# Side-chain choices in a nanobody against acylphosphatase

The target is an acylphosphatase from Bacteroidota: MPVKSIFLVIAGRVQGVGYRYFAQHKAVELNLSGWVKNTPDGKVEIEATGEPENLNVFVGWMKIGPARAIIKTFAVSEITPTRTFTNFTIR

The starting nanobody is: QLQLVESGGGLVQAGGSLRLSCTASGSVARMGWFRQGPGKEREFVAYINWSDGSTYYADSVKGRFTISRDNAKNTLYLQMNSLKSEDTAVYYCAAGSGYLSLGSVWGKGTRVTVSS

Here is the predicted structure of the unmutated complex.
């Protein structure tokens, strides 16, 4: 299966609620590589690479979020990766 | 082990309605629906936060599908109205389990076929 890469921007009550840890855990379960970070303007950004089915499931879990998250906006785009990642890290 | 059991799938004509159910065997904080159509990847449909009732829907189903819960029966519902052929899929119930919903639990799925 060919891999693809996506970029997510999530806004709402998404910082300080375990979102990055949740994202990392789901990415590992789904054999995805990339990263997740908090932005200075209070959002969460994610780059993820893997099999398309696993990415679609991952996106679904990112829309669900951890128990304390409140998601107000959710943007996803397909991207061309600029580098190869070997794991999924919290930045 | 937390188990999820879906029911309510079937054959329905376009424009029709179906209601799916998913019963959880234990405590859940967040539950939702995914689906996988013929030759397609599994995709998100809807979720509900069990504690405050807040909901979120995929754009493709907004206004047609309604997710709800019955706390007494520990059951999640998906009311599907105005069904289209592209809604044909196996529908999966999913729940986060454990601390921060880190565990992923899936049902075996229920088949929905929408004929034109």
């Amino acid at each position: 299966m060919p891999v693809k890469s996506i970029f997510l921007v999530i806004a709402g009550r998404v910082q300080g609620v375990g979102y990055r840890y949740f994202a990392q855990h789901k990415a590992v379960e789904l054999n995805l590589s990339g990263w997740v970070k908090n932005t200075p303007d209070g959002k969460v950004e994610i780059e993820a690479t893997g099999e398309p089915e696993n990415l679609n499931v991952f996106v679904g879990w990112m829309k669900i979020g951890p128990a304390r998250a409140i998601i107000k906006t959710f943007a996803v785009s397909e991207i061309t990766p600029t580098r190869t990642f070997t794991n999924f890290t919290i930045r | 082990q937390l188990q999820l059991v879906e029911s309510g799938g079937g054959l329905v004509q376009a424009g029709g309605s179906l209601r799916l159910s998913c019963t959880a065997s234990g405590s859940v904080a967040r539950m939702g629906w995914f689906r996988q159509g013929p030759g397609k990847e599994r995709e998100f449909v809807a979720y509900i936060n069990w504690s405050d009732g807040s909901t979120y829907y995929a754009d493709s189903v907004k206004g047609r599908f309604t997710i709800s819960r019955d706390n007494a029966k520990n059951t999640l519902y998906l009311q599907m109205n105005s069904l289209k052929s592209e809604d044909t899929a196996v529908y999966y119930c999913a729940a986060g389990s454990g601390y921060l919903s880190l565990g992923s639990v899936w049902g075996k799925g229920t088949r929905v076929t929408v004929s034109s």

The site spans two target helices, one carrying Tyr21, Phe22, His25, Lys26 and Glu29, the other Val57, Trp61, Lys63 and Ile64, plus the loop from Gly65 to Ala69. The nanobody's framework lies against the second helix, while its third binding loop, CDR3, reaches the first. Numbering is sequential along each chain, without an antibody scheme. All structures and outcomes here are model predictions, and experiments might show something different.

## CDR3 and the two helices

What does Gly96Ile do in the binder's CDR3, where glycine only grazes target Trp61?

The prediction is essentially unchanged, so the starting design remains the current lead. Isoleucine rests against target Phe22 and Trp61, but binder Gly103 loses its backbone hydrogen bond to target Lys26, perhaps offsetting the added packing.

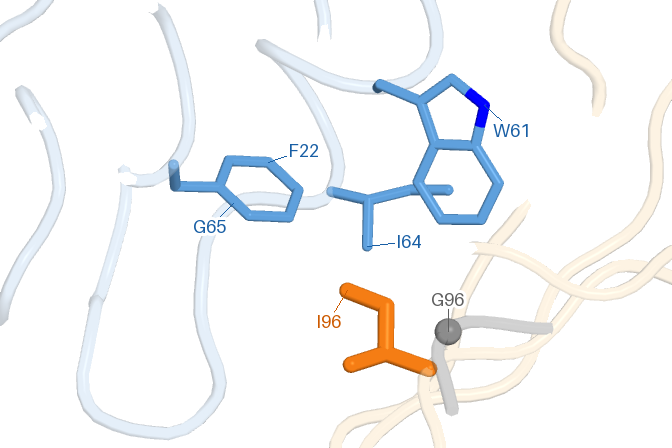
Gly96Ile beside target Phe22 and Trp61, with the old residue gray, the new orange and the target blue. Dashes in these pictures mark polar contacts in a single prediction; a bond that most other predictions lack is treated as absent in the text.

What about Gly103Ile, replacing the glycine whose backbone bonds to target Lys26?

This brings a large predicted gain and becomes the current lead. Ile103 lacks that bond and only brushes target Lys26 and Glu29, so the contacts do not explain the gain.

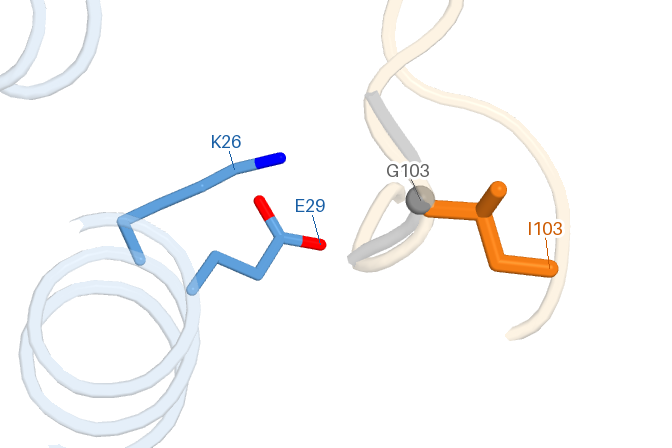
Gly103Ile near target Lys26 and Glu29.

How does Ser101Ile fare, where serine lightly touches target Phe22, Lys26 and Ala67?

It comes out far behind in the prediction. The model cannot place this variant reliably, leaving the cause uncertain.

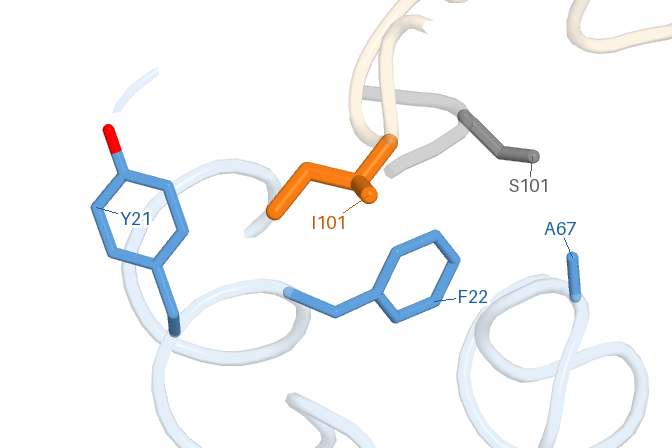
Ser101Ile, laid onto the earlier pose, near target Tyr21, Phe22 and Ala67.

And Ser104Ile, where serine hydrogen-bonds to target Lys26 and Glu29 and rests against Trp61?

Binding is predicted to be much weaker. No dependable pose emerges, but isoleucine has no hydroxyl, and the missing hydrogen bonds probably matter.

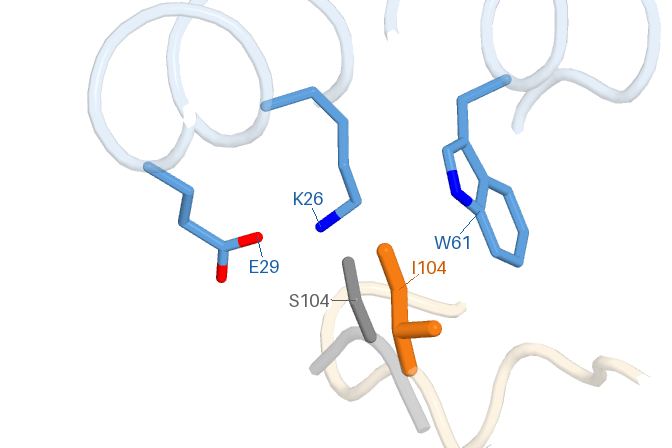
Ser104Ile with target Lys26, Glu29 and Trp61.

## CDR1, CDR2 and the target loop

What does Arg30Lys do in CDR1, where arginine bonds to the backbone of target Ile64, Pro66, Ala67 and Ala69?

It is predicted to boost binding and joins the current lead. Lysine keeps these bonds except the one to Ala67, while binder Leu100 and Leu102 lose their packing against target Tyr21. Its compact charged tip may suit the loop's carbonyls, though the contacts alone do not explain the gain.

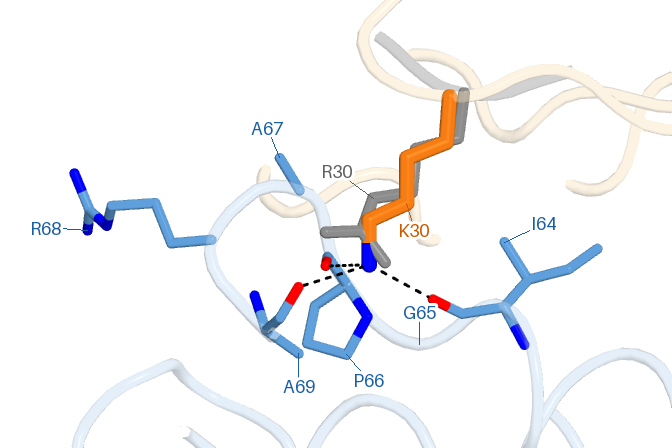
Arg30Lys beside target residues Ile64 through Ala69.

What follows from Ala29Met, Asn49Leu and Tyr56Lys, where alanine meets target Ala67, asparagine skims Ala67 and Ala69, and tyrosine lies against Lys63?

The trial gives a large predicted loss. Met29 still meets target Ala67 and Leu49 grazes it, while Lys56 bonds to the backbone of target Ile71. Replacing an aromatic ring with a positive charge near target Lys63 may be costly, but no substitution is tested alone.

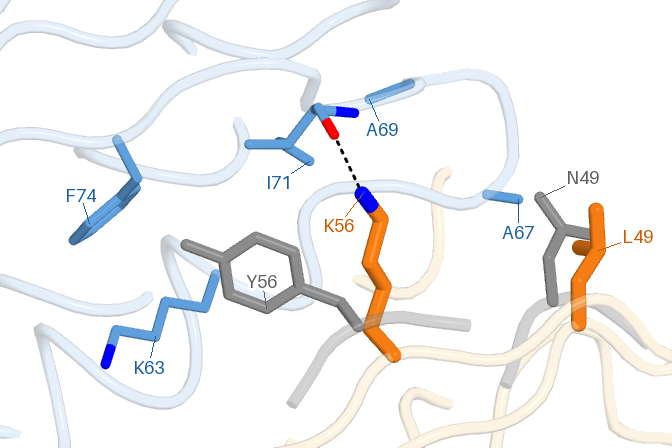
Tyr56Lys and Asn49Leu near target Lys63, Ala67 and Ile71.

## CDR3 around target His25 and Lys26

How do Ser101Phe, Leu102Tyr and Ser104Ala fare together? Ser101 makes light contact and Ser104 bonds to target Lys26 and Glu29, while Leu102 presses against target Phe22 and His25 and bonds through its backbone to His25 and Lys26.

By the model, this variant is far less likely to bind. Phe101 finds no lasting contact, Tyr102 trades target Phe22 for Tyr21 and loses the His25 bond, and Ala104 keeps only Trp61. The lost hydrogen bonds are a plausible shared cause.

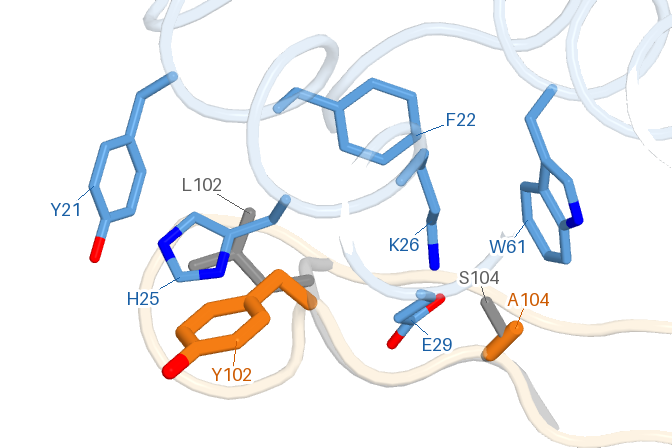
Leu102Tyr and Ser104Ala with target Tyr21, His25, Lys26 and Glu29.

What if Ser104Tyr alone replaces the serine bonded to target Lys26 and Glu29?

It is predicted to diminish binding sharply. Tyrosine reaches target Phe22, Trp61 and Ile64 and bonds to the Gly65 backbone. These contacts apparently cannot replace serine's bonds to the charged pair.

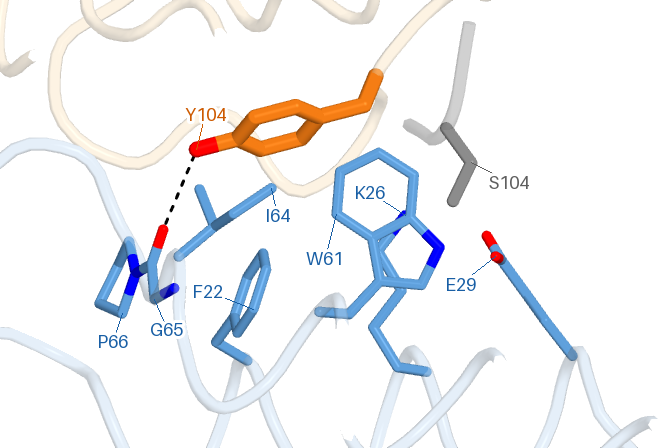
Ser104Tyr among target Phe22, Trp61, Ile64 and Gly65.

What comes of Leu100Asn, Ser101Met and Ile103Tyr? The old residues touch the target only lightly: leucine at Val17, Phe22 and Pro66, serine at Phe22, Lys26 and Ala67, and isoleucine at Lys26.

The combination comes out ahead in the prediction, and all three enter the current lead. Asn100 bonds to the backbone of target Val17 and Ala67, Met101 lies against Pro66 and Ala67 with a backbone bond to Lys26, and Tyr103 meets His25. Binder Ser104 adds a backbone bond to target Glu29. Together these probably anchor CDR3 more firmly, though the credit cannot be divided.

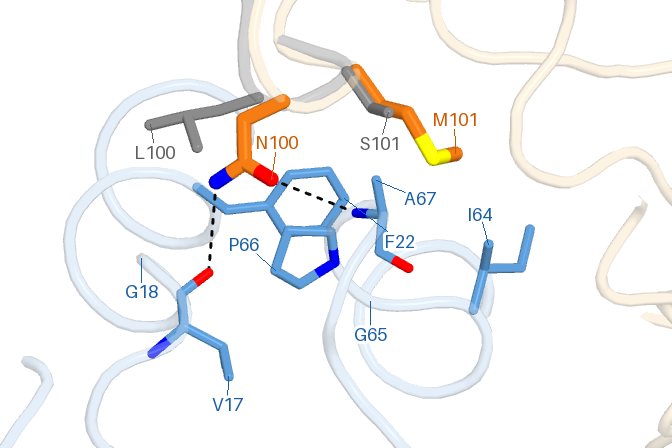
Ser101Met and Leu100Asn near target Val17, Pro66 and Ala67.

## CDR2, CDR3 and the adjoining framework

What does Asn49Gln do in CDR2, where asparagine skims target Ala67?

Predicted binding stays about level, and the substitution is not kept. The longer amide only grazes target Ala67 and Ala69, suggesting a peripheral position.

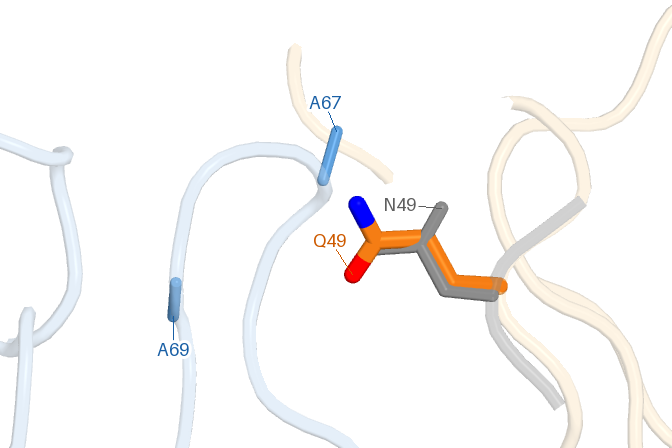
Asn49Gln near target Ala67 and Ala69.

How about Tyr99Pro, Met101Ser and Tyr103Thr in CDR3? Tyr99 has no stable partner, Met101 contacts target Lys26, Pro66 and Ala67, and Tyr103 meets target His25.

The result is a predicted loss. Pro99 also has no partner, Ser101 and Thr103 make only glancing contacts, and binder Asn100 loses its bonds to the target backbone. Those bonds may depend on neighbouring residues holding the loop in shape.

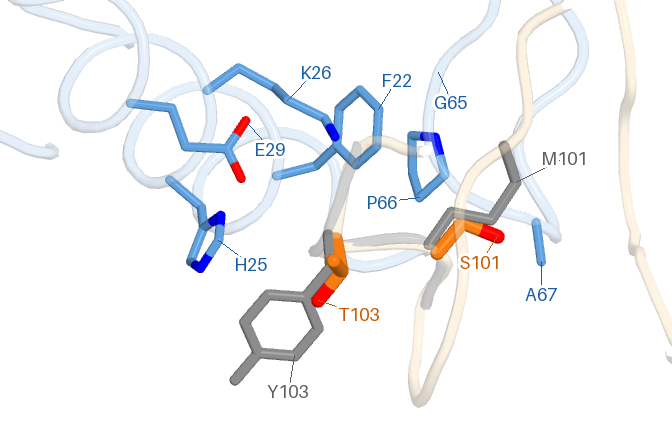
Met101Ser and Tyr103Thr with target His25, Lys26, Pro66 and Ala67.

What happens with Met101Val, Leu102Tyr and Tyr103Glu, where methionine covers target Pro66 and Ala67, leucine meets Tyr21, Phe22 and His25, and tyrosine meets His25?

This variant is predicted to bind far more weakly. Val101 makes only faint contact, Tyr102 loses target Phe22 and the Lys26 bond, and Glu103 has no lasting partner. Binder Asn100 loses its hydrogen bonds and Ser104 its backbone bond, suggesting a disturbance along the loop.

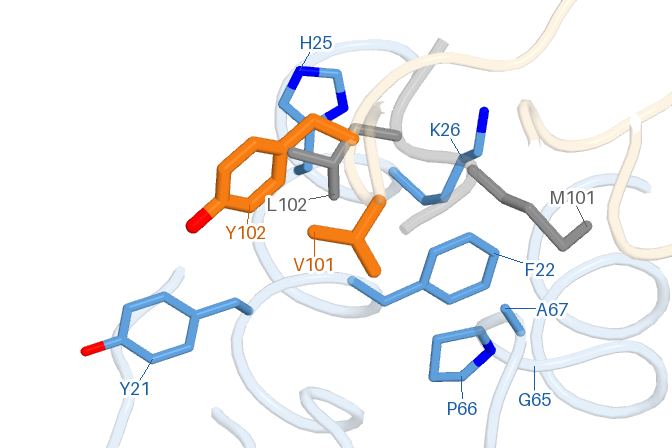
Leu102Tyr and Met101Val near target Tyr21, Phe22, His25 and Pro66.

What does Tyr47His do at the edge of CDR2, where tyrosine lies against target Lys63 and Ile64?

The predicted loss is large, and the model settles on no reliable pose. The smaller, more polar ring may cover those side chains' hydrocarbon surfaces poorly.

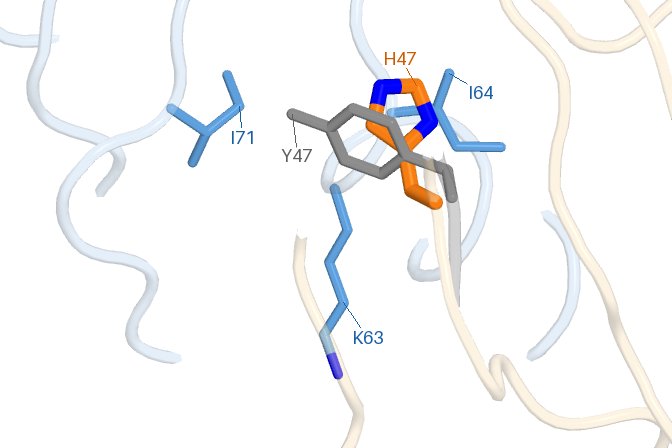
Tyr47His, laid onto the earlier pose, beside target Lys63 and Ile64.

How do Ala95Ile, Tyr99Asp and Tyr103Gly fare in CDR3, where Ala95 brushes target Trp61, Tyr99 has no steady partner and Tyr103 meets target His25?

They fall far behind in the prediction. Contacts at 95 and 99 are unchanged, but Gly103 gives up His25, and binder Asn100 and Met101 lose their hydrogen bonds. Glycine may loosen the loop, which fits the Gly103Ile trial, although the other substitutions could contribute.

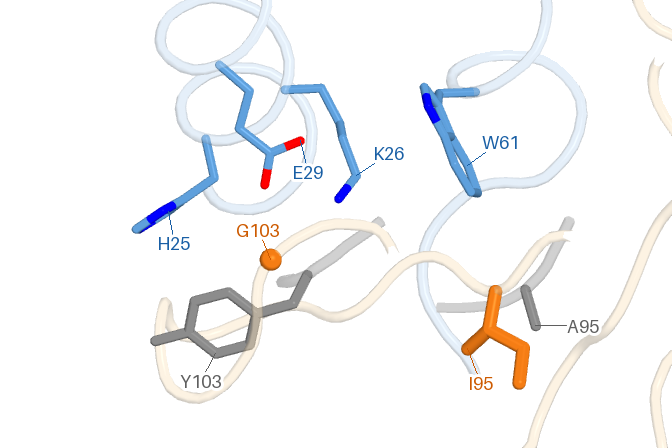
Tyr103Gly and Ala95Ile with target His25, Lys26, Glu29 and Trp61.

What about Tyr56Val, Gly96Phe and Tyr99Trp, where Tyr56 rests on target Lys63, Gly96 grazes target Trp61 and Tyr99 lacks a stable contact?

The model finds binding much less likely and offers no trustworthy pose. Lost packing at 56 and crowding in CDR3 are both possible causes.

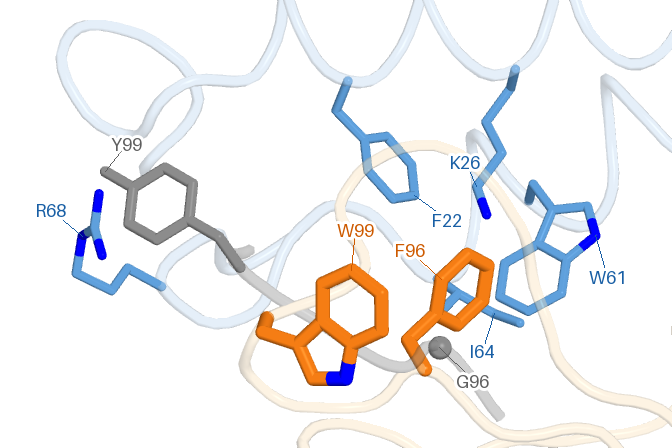
Gly96Phe and Tyr99Trp, laid onto the earlier pose, near target Phe22, Trp61 and Arg68.

What does Ser104Ile do in the current lead, where serine bonds to target Lys26 and Glu29, now with a backbone bond to Glu29 as well?

It again brings a large predicted loss. Isoleucine lies against target Lys26 and Trp61 without those bonds, and binder Met101 loses its packing against target Pro66. Hydrophobic contact seems a poor replacement for serine's hydroxyl.

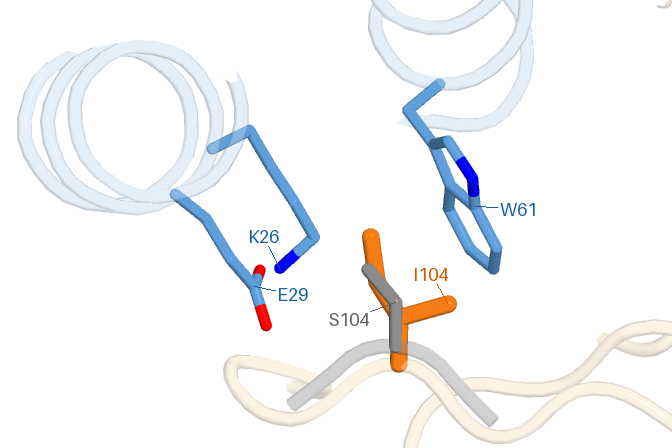
Ser104Ile beside target Lys26, Glu29 and Trp61.

## The whole interface

The best design carries Arg30Lys, Leu100Asn, Ser101Met and Gly103Tyr relative to the start. Its interface is modelled with confidence, and it comes out far ahead of the start in the prediction.

Its sequence is: QLQLVESGGGLVQAGGSLRLSCTASGSVAKMGWFRQGPGKEREFVAYINWSDGSTYYADSVKGRFTISRDNAKNTLYLQMNSLKSEDTAVYYCAAGSGYNMLYSVWGKGTRVTVSS

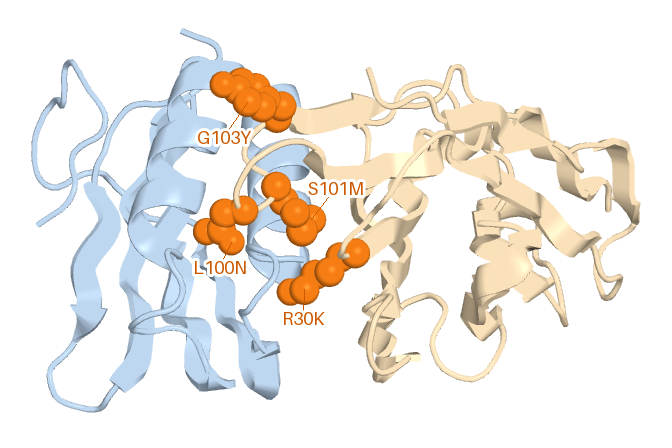
The final complex, with the target pale blue, the binder pale orange and side chains that differ from the start as orange spheres.

What does this target want from a binder?

The predictions favor a hydrophobic, largely aromatic face against the target helix from Val57 to Ile64, supplied by binder Phe34, Phe44, Tyr47, Tyr56, Ala94 and Trp106. Of these, only Tyr47 is tested alone. For the target's exposed loop backbone, they favor hydrogen-bond donors, with lysine preferred to arginine at binder position 30.

In CDR3, they favor Asn100, Met101 and Tyr103 as a group: an amide for the target backbone, a flexible nonpolar chain over target Pro66 and Ala67, and a ring against His25. Leu102 covers target Phe22, and the small, polar Ser104 engages target Lys26 and Glu29.

They argue against isoleucine or tyrosine at 104, isoleucine at 101, glycine at 103 and histidine at 47. Tyrosine at 102 and alanine at 104 are also suspect, though they appear only in combinations.